The target is a bacterial DUF3461 family protein: MYETLNELGVSDLDQIERYTLRQEGDEDILKIYFKRKKGELFPHSMKFRHGRSKKMVQVDSGTHKYKEVSEISPTMLKLTQELDQLVHHEENVADFKKRILSDIDHLEKVMKRKLDQLRNDIETLE

The starting antibody Fv, numbered sequentially along each chain: VH: QVQLVQSGAEVKKPGSSVKVSCKSSGGSSENYLISWVRQAPGQGLDWMGGIIPSFSGEAYAQKFQGRVTISADIFSNTAYMELNSLTSEDTAVYFCARSNLKGGQYGMGVWGQGTTVTVSS VL: QSALTQPPAVSGTPGQRVTISCSGSDSYFGRLLINWYQQFPGTAPKLLIYSNNKRPSVVPDRFSGSKSGTSASLAISGLQSEDEAEYYCAAWNGAPLGEVFGGGTQLTVL

Predicted structure:
Amino acid sequence: MYETLNELGVSDLDQIERYTLRQEGDEDILKIYFKRKKGELFPHSMKFRHGRSKKMVQVDSGTHKYKEVSEISPTMLKLTQELDQLVHHEENVADFKKRILSDIDHLEKVMKRKLDQLRNDIETLE
Amino acid sequence: QVQLVQSGAEVKKPGSSVKVSCKSSGGSSENYLISWVRQAPGQGLDWMGGIIPSFSGEAYAQKFQGRVTISADIFSNTAYMELNSLTSEDTAVYFCARSNLKGGQYGMGVWGQGTTVTVSS
Amino acid sequence: QSALTQPPAVSGTPGQRVTISCSGSDSYFGRLLINWYQQFPGTAPKLLIYSNNKRPSVVPDRFSGSKSGTSASLAISGLQSEDEAEYYCAAWNGAPLGEVFGGGTQLTVL
């Protein structure tokens, strides 16, 4: 089921050849490439430009320190998830490395928050 | 009843750029495509590019790639087409048109009145 | 050059049935959705037929579209003097945004 692609009017899904996703400043750039035909006049690609979501995430509960984190928009995430079911996306090495490091950082924060919560729960049992 | 109202006629010098607006009023909250189509005097219709404002999704005809920028402001329901490096061959009427994407309907059912752009010295 | 070929002109008399053809150059034409537009001098085009053979409710049922093989047709039955206009076929390929227009056909009502 490809709800987001269908809402875009993309009905001939087997014509999608590949896609690329890259971050450019505060925006994510998604390009969908279509299979070429000899002498074709139709656009070879569509480009989607979405601002990233920004939010403040507490990194240290004891000092009330917050860090600004940017993340992919929900709309862009749904679209890439649907495209992943159809094709294999292309990503340059720098963008891939940056994405992996961002995911690692996010996981570390979630783990720390969970551990702090568990420690606090133990203290309240006293 | 959707209506598209375009900005007024323009006279431009070669080498300059033009930005035409297309304001949408009325209509549903469904996803839609705004296309830009031009027609030179005595000539046929020539699709330039389009945008799906709700997804900020855009595509351009290869003939205009690199010279045209299509954008939209969802807050004001206005789409824009900017054409750079104008020559006398860009003298034409520029139309915006709307297609409803729901249900696989892909025809341009609503058209703006057209904007005449004249490029002369 | 247009990828879609239309005759430059057709004519008919009131009450007659006329057809306007739209031909593609290869078998990919079968995957395309064909739209038809009517344009009077000095005005914007008007959608007559979309998705090969579907008609907007405001368009009279004497206008019909069909597609077979590498060709599509717009048929106008019960021809009226007010049908004198330019008619364009256009193709939409469903994946990328955009339409490719034919060269247009001038219909003259005698």
């Amino acid at each position: 089921m490809y709800e987001t692609l269908n809402e875009l009017g993309v009905s001939d899904l087997d014509q999608i050849e590949r896609y690329t996703l890259r971050q450019e400043g505060d925006e994510d750039i998604l390009k969908i490439y279509f299979k070429r035909k000899k002498g074709e006049l139709f656009p070879h690609s569509m480009k989607f430009r979405h601002g990233r979501s920004k939010k403040m995430v507490q990194v240290d509960s004891g000092t009330h320190k917050y860090k600004e984190v940017s993340e992919i928009s929900p709309t862009m995430l749904k679209l890439t998830q649907e495209l992943d079911q159809l094709v294999h996306h292309e990503e340059n090495v720098a963008d891939f490395k940056k994405r992996i490091l961002s995911d690692i950082d996010h996981l570390e924060k979630v783990m720390k928050r969970k551990l702090d919560q568990l420690r606090n729960d133990i203290e309240t049992l006293e | 009843q959707v209506q598209l109202v375009q900005s007024g006629a323009e006279v431009k010098k070669p080498g300059s750029s033009v930005k035409v607006s297309c304001k949408s009023s009325g209509g549903s909250s469904e996803n839609y495509l705004i296309s830009w189509v031009r027609q030179a005097p005595g000539q046929g219709l020539d699709w330039m590019g389009g945008i799906i404002p709700s997804f900020s999704g855009e595509a351009y005809a290869q003939k205009f790639q690199g010279r045209v920028t299509i954008s939209a402001d969802i807050f004001s329901n206005t789409a824009y087409m900017e054409l750079n490096s104008l020559t006398s061959e860009d003298t034409a009427v520029y139309f915006c048109a709307r297609s409803n994407l729901k249900g696989g309907q892909y025809g341009m059912g609503v058209w703006g009145q057209g904007t005449t752009v004249t490029v002369s010295s | 050059q247009s990828a879609l070929t239309q005759p430059p002109a057709v004519s008919g008399t009131p009450g007659q049935r006329v057809t306007i053809s739209c031909s593609g150059s290869d078998s990919y034409f079968g995957r395309l959705l064909i739209n038809w537009y009517q344009q009077f001098p000095g005005t914007a085009p008007k959608l007559l037929i979309y998705s090969n053979n579907k008609r907007p409710s405001v368009v009279p049922d004497r206008f019909s579209g069909s597609k077979s093989g590498t060709s599509a047709s717009l048929a106008i039955s019960g021809l009226q003097s007010e049908d004198e206009a330019e008619y364009y076929c256009a193709a939409w390929n469903g994946a990328p945004l955009g339409e490719v227009f034919g060269g247009g056909t001038q219909l003259t009502v005698l």

Every structure and binding outcome here is predicted by computation, not measured.

## Heavy 56, light 28 and 31

Would histidine in place of heavy Ser56, alanine in place of light Tyr28 and methionine in place of light Arg31 help or hurt? They are predicted to hurt badly, so the starting design remains the incumbent, our best so far.

Ser56 has a backbone hydrogen bond with target Arg49, Tyr28 grazes target Gln15 and Lys37, and Arg31 forms salt bridges with target Asp12 and Asp14. The mutant has no reliable pose. Losing arginine's charge is a plausible cause, but the swaps can't be separated.

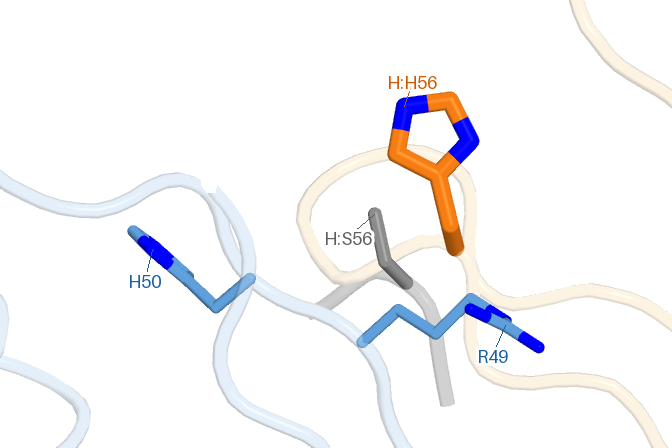
Histidine in place of heavy Ser56 near target Arg49 and His50, with the old side chain gray, the new one orange and target residues blue. In every panel, a dashed line is a polar contact in that particular model; some don't hold up in repeat predictions, and the text doesn't count them.

## Heavy 55

How does histidine in place of heavy Phe55 compare with the incumbent? It probably matches it, and the incumbent stays.

In CDR-H2, phenylalanine rests against target Thr4, Glu7, Leu8, Phe48 and Thr75. Histidine keeps Leu8 and Thr75, packs against His50 and takes over heavy Ser56's backbone bond with target Arg49. A smaller, more polar ring apparently serves too.

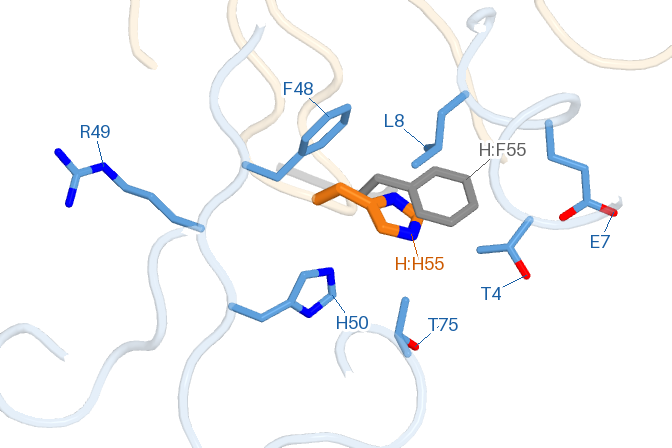
Histidine in place of heavy Phe55, with target Leu8, Phe48, Arg49, His50 and Thr75.

## Light 96

What does isoleucine in place of light Pro96 do to affinity? It lowers predicted affinity.

This CDR-L3 proline sits against target Phe34 and Pro43, whereas isoleucine only brushes target Met46. The pose shifts, and heavy Ser56 and Glu58 lose their backbone bonds to the target's strand. Being hydrophobic is evidently not enough here.

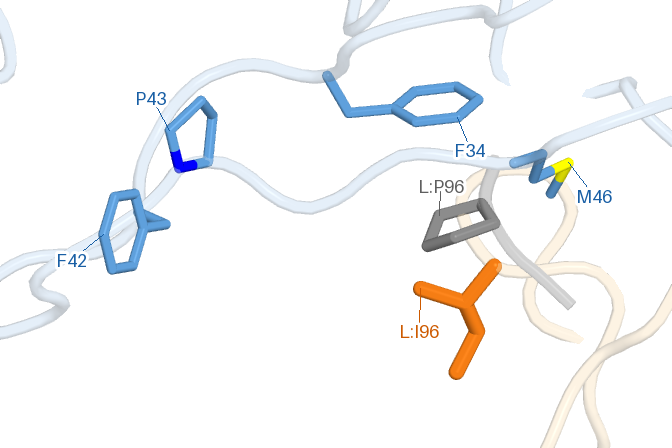
Isoleucine in place of light Pro96, with target Phe34, Phe42, Pro43 and Met46.

## Light 91

Does valine in place of light Ala91 weaken or strengthen the grip? It is predicted to strengthen it, and this mutant becomes the incumbent.

Alanine skims target Phe42, and valine makes no lasting target contact. Elsewhere, heavy Phe55, Leu101 and Tyr106 gain contacts while heavy Trp47, Ser56 and Glu58 lose some. The same exchanges accompany isoleucine at light 96, so the contacts don't explain the gain.

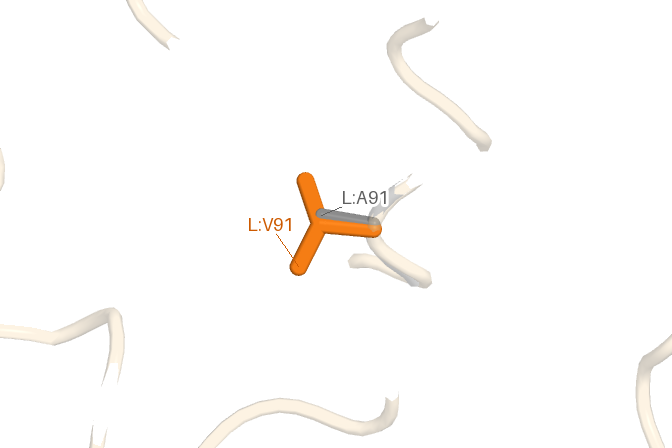
Valine in place of light Ala91, with the old binder laid onto the new pose and no target residue close enough to draw.

## Heavy 56, light 92 and 94

How does a mutant with asparagine in place of heavy Ser56, threonine in place of light Trp92 and glutamine in place of light Gly94 fare? It fares better in the prediction, and all three swaps carry forward.

Where serine merely leans on target Arg49, asparagine hydrogen-bonds to its backbone. Glutamine keeps glycine's backbone bonds with target Ser11 and Asp12 and adds a hydrogen bond to Ser11. Threonine gives up tryptophan's hold on target Gly9, and the pose shifts. The added polar contacts may help, but no swap can take the credit alone.

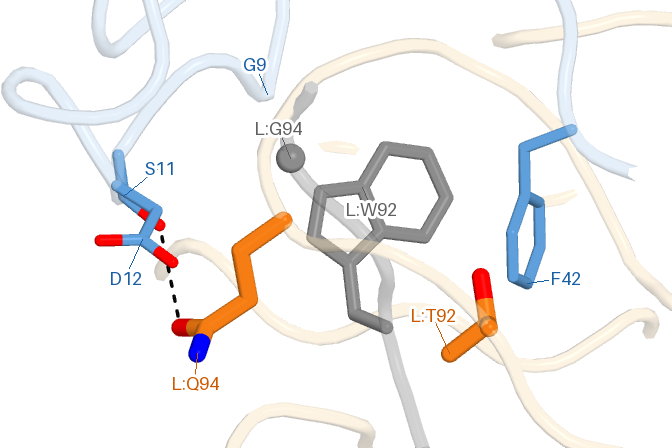
Glutamine in place of light Gly94 and threonine in place of light Trp92, with target Gly9, Ser11, Asp12 and Phe42.

## Heavy 57, light 94 and 96

Would alanine in place of heavy Gly57, leucine in place of light Gln94 and valine in place of light Pro96 help or hurt? They are expected to hurt severely.

In the incumbent, Gly57 lies lightly against target Lys47 and Phe48, Gln94 bonds with target Ser11 and Asp12, and Pro96 meets target Phe34 and Met46. The mutant yields no trustworthy structure, leaving the cause open.

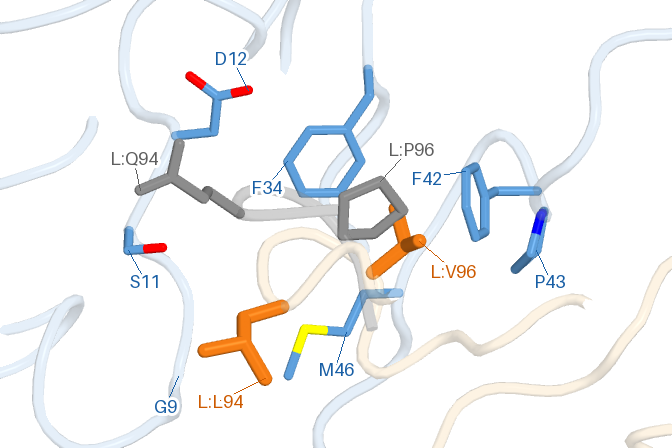
Valine in place of light Pro96 and leucine in place of light Gln94, with target Ser11, Asp12, Phe34 and Met46.

## Heavy 57

How does threonine in place of heavy Gly57 measure up? It probably falls far short of the incumbent.

Threonine turns glycine's faint touch into packing against target Lys47 and Phe48, plus a hydrogen bond to the Lys47 backbone. But heavy Trp47, Ile52 and Phe55 lose contact with target Pro43, Leu8 and Thr4, respectively. Glycine's small size or backbone freedom may be what seats CDR-H2 properly.

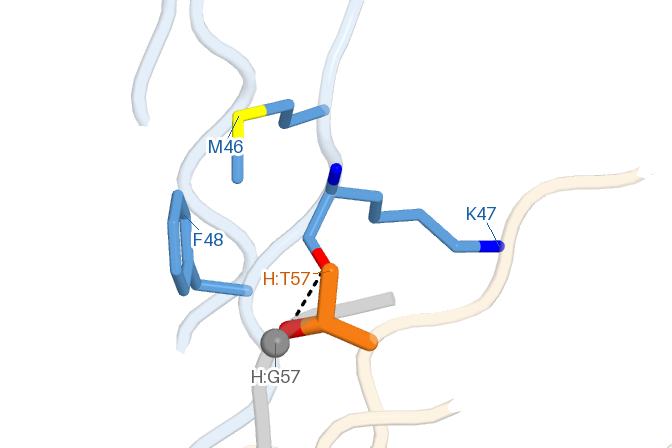
Threonine in place of heavy Gly57, with target Met46, Lys47 and Phe48.

## Heavy 105

What does phenylalanine in place of heavy Gln105 do to affinity? It leaves predicted affinity about unchanged, so glutamine stays.

Neither residue keeps steady contact with the target from this CDR-H3 position, which presumably leaves the new ring nothing to contribute.

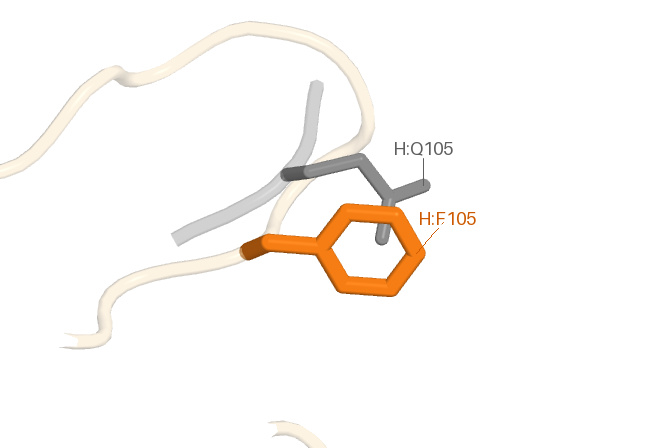
Phenylalanine in place of heavy Gln105, with no target residue close enough to draw.

## Heavy 52, light 31 and 96

Do threonine in place of heavy Ile52, phenylalanine in place of light Arg31 and glycine in place of light Pro96 tighten or loosen the grip? They loosen the modelled grip greatly.

The swaps remove a hydrophobic partner for target Leu8, the charge facing target Asp12 and Asp14, and the ring against target Phe34 and Met46. No dependable pose emerges, and any of these losses could be responsible.

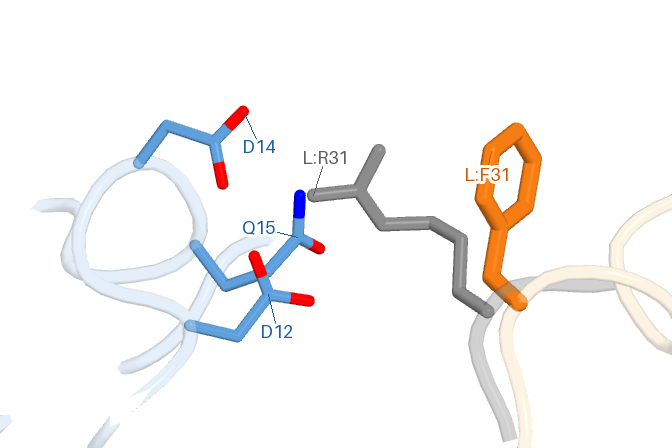
Phenylalanine in place of light Arg31, with the mutant laid onto the incumbent's pose near target Asp12, Asp14 and Gln15.

## Light 96

How does valine in place of light Pro96 fare by itself? It is predicted to fare better, and becomes the incumbent.

Valine keeps proline's contacts with target Phe34 and Met46 and adds Pro43, although heavy Tyr106 lets go of target Gly9. Since the larger isoleucine does worse, albeit in the starting design, this patch seems to prefer a compact hydrophobic group. The earlier triple mutant containing valine probably suffers from its other swaps.

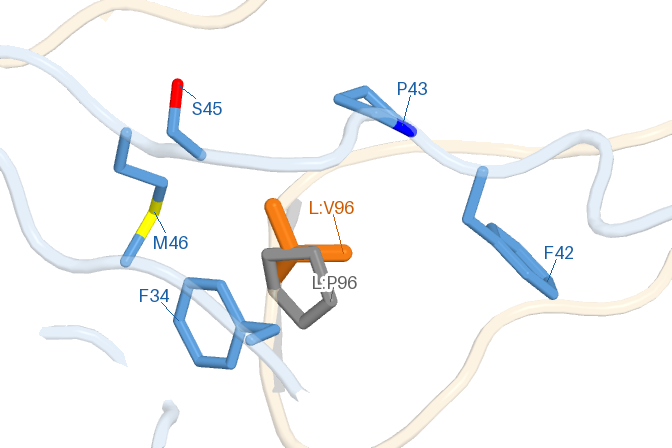
Valine in place of light Pro96, with the old binder laid onto the new pose near target Phe34, Pro43 and Met46.

## Heavy 57

Would aspartate in place of heavy Gly57 help or hurt? The prediction is that it hurts a great deal.

Target Lys47 might look like a salt-bridge partner, but the mutant finds no convincing pose. Alongside the alanine-containing and threonine mutants, this suggests little tolerance for a side chain here.

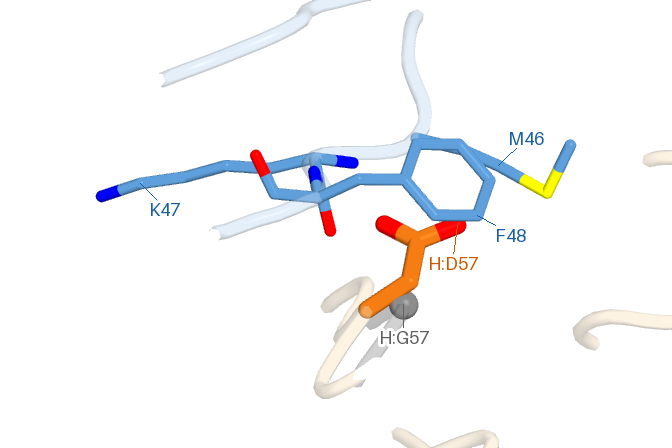
Aspartate in place of heavy Gly57, with the mutant laid onto the incumbent's pose near target Met46, Lys47 and Phe48.

## Light 96

How does phenylalanine in place of light Val96 compare? It probably underperforms the incumbent.

The ring keeps target Phe34 and reaches Phe42 but gives up Pro43 and Met46. Heavy Ala59 also loses target Met46. The ring is likely too bulky to sit where valine does.

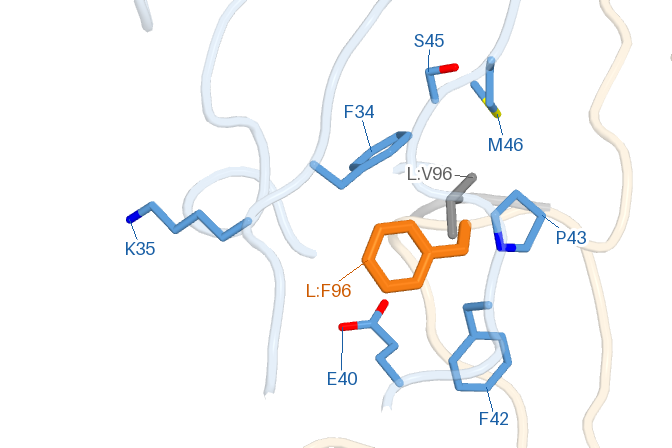
Phenylalanine in place of light Val96, with target Phe34, Phe42, Pro43 and Met46.

## Heavy 55, light 91 and 94

What do proline in place of heavy Phe55, serine in place of light Val91 and leucine in place of light Gln94 do to affinity? They lower predicted affinity sharply.

There is no reliable pose to inspect. Proline removes the aromatic ring against target Thr4, Leu8, Phe48 and Thr75, and cannot donate a backbone hydrogen bond. Still, replacing Val91 near target Phe42, or Gln94 beside target Ser11 and Asp12, could matter too.

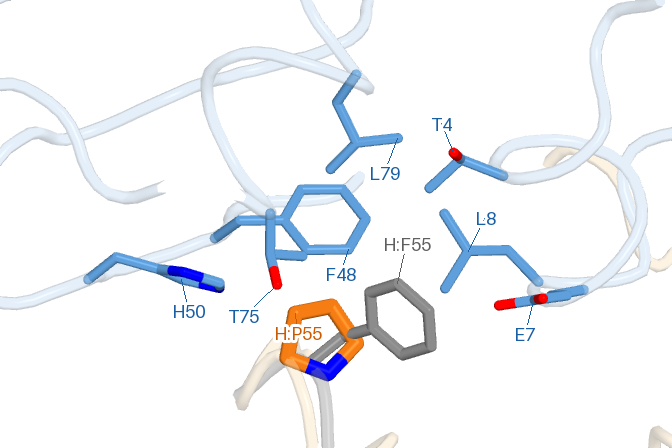
Proline in place of heavy Phe55, with the mutant laid onto the incumbent's pose near target Thr4, Leu8, Phe48, His50 and Thr75.

## Heavy 101, light 32 and 96

Do glutamate in place of heavy Leu101, methionine in place of light Leu32 and tryptophan in place of light Val96 weaken or strengthen the grip? They are predicted to weaken it greatly.

Glutamate drops leucine's contact with target Leu8, while methionine still meets target Phe42. Tryptophan keeps target Met46 and bonds to the Leu8 backbone, but loses Phe34 and Pro43. The pose shifts, and heavy Gln62 loses its hydrogen bonds to the target. Misplaced charge and excess bulk are both suspects.

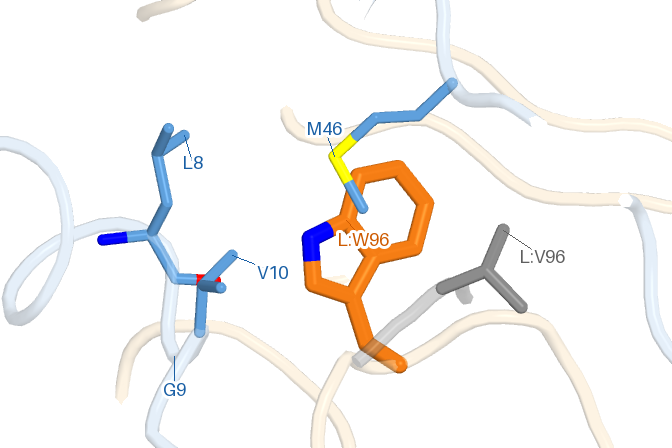
Tryptophan in place of light Val96, with the old binder laid onto the new pose near target Leu8, Gly9, Val10 and Met46.

## Heavy 103

How does serine in place of heavy Gly103 fare? About equally in the prediction, so glycine stays.

Glycine only grazes target Gly9, and serine makes no lasting contact, so little seems to be at stake.

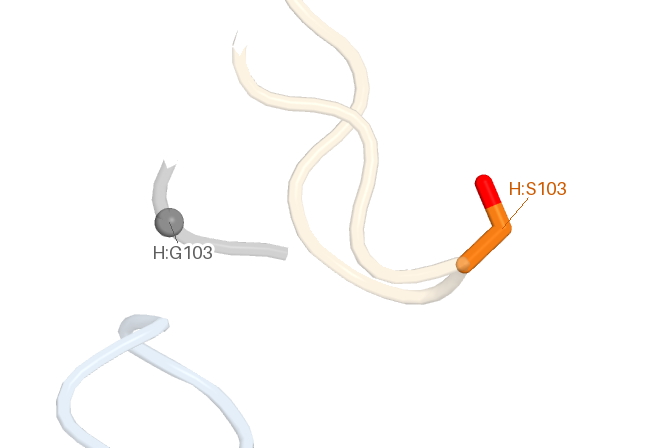
Serine in place of heavy Gly103, with the old binder laid onto the new pose and no target residue close enough to draw.

## Light 93

Would tyrosine in place of light Asn93 help or hurt? It is predicted to hurt.

Tyrosine keeps asparagine's contact with target Phe42 and adds hydrogen bonds to target Gln15 and Lys37. However, light Ala95 loses target Gln15, and heavy Gln62 loses its bond to the target Phe42 backbone. The ring may gain contacts at its neighbors' expense.

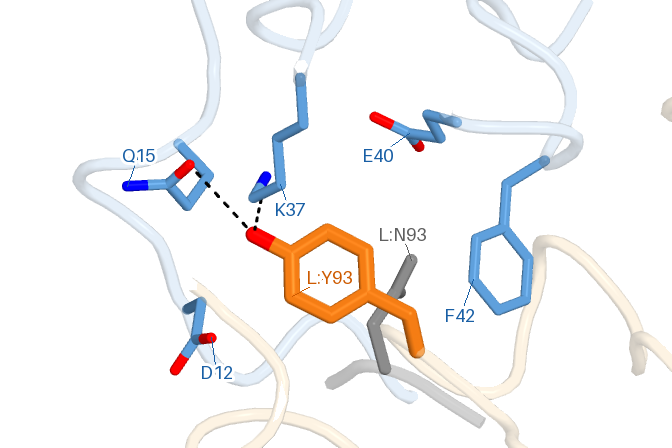
Tyrosine in place of light Asn93, with target Gln15, Lys37 and Phe42.

## Heavy 102, light 93 and 98

How do arginine in place of heavy Lys102, phenylalanine in place of light Asn93 and proline in place of light Gly98 compare with the incumbent? Together they probably underperform it by a wide margin.

Position 102 has no steady target contact either way. Phenylalanine extends from target Phe42 to Gln15 and Phe34, and proline presses on target Pro43, which glycine only brushes. The pose shifts, and heavy Trp47 and Ala59 lose that same Pro43. Crowding may be at work, though no swap is isolated.

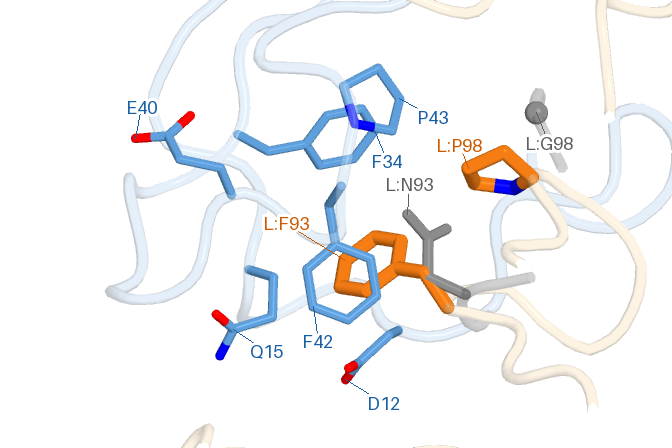
Phenylalanine in place of light Asn93 and proline in place of light Gly98, with target Gln15, Phe34, Phe42 and Pro43.

## What this target wants

The best design carries heavy Asn56 and light Val91, Thr92, Gln94 and Val96, and is predicted to bind far better than the start, with a confidently modelled interface.

Its sequence is: VH: QVQLVQSGAEVKKPGSSVKVSCKSSGGSSENYLISWVRQAPGQGLDWMGGIIPSFNGEAYAQKFQGRVTISADIFSNTAYMELNSLTSEDTAVYFCARSNLKGGQYGMGVWGQGTTVTVSS VL: QSALTQPPAVSGTPGQRVTISCSGSDSYFGRLLINWYQQFPGTAPKLLIYSNNKRPSVVPDRFSGSKSGTSASLAISGLQSEDEAEYYCAVTNQAVLGEVFGGGTQLTVL

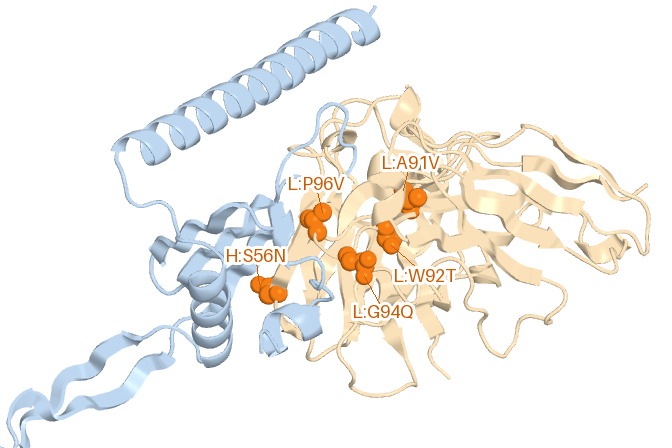
The final complex, with the target pale blue, the binder pale orange and side chains that differ from the start as orange spheres.

The predictions favor compact hydrophobic side chains against target Phe34, Phe42, Pro43 and Met46. Valine is the best residue tried at light 96, flanked by light Leu32, Ala95, Leu97 and Val100. Valine also helps at light 91, for reasons the contacts don't reveal.

Along the target's strand, they favor a CDR-H2 that pairs backbone to backbone, heavy Asn56 with target Arg49 and heavy Glu58 with target Lys47, keeping glycine at 57. Heavy 55 accepts either phenylalanine or histidine, and joins heavy Ile52 and Leu101 in covering target Leu8.

The favored polar contacts put light Arg31 against target Asp12 and Asp14, the light Gln94 backbone against target Ser11 and Asp12, and heavy Gln62 against target His44. Evidence for keeping Arg31 and Gln94 comes only from combined swaps.

The predictions disfavor side chains at heavy 57, anything larger than valine at light 96, and aromatic rings at light 93. Extra contacts at one residue are a poor bargain when they unseat others.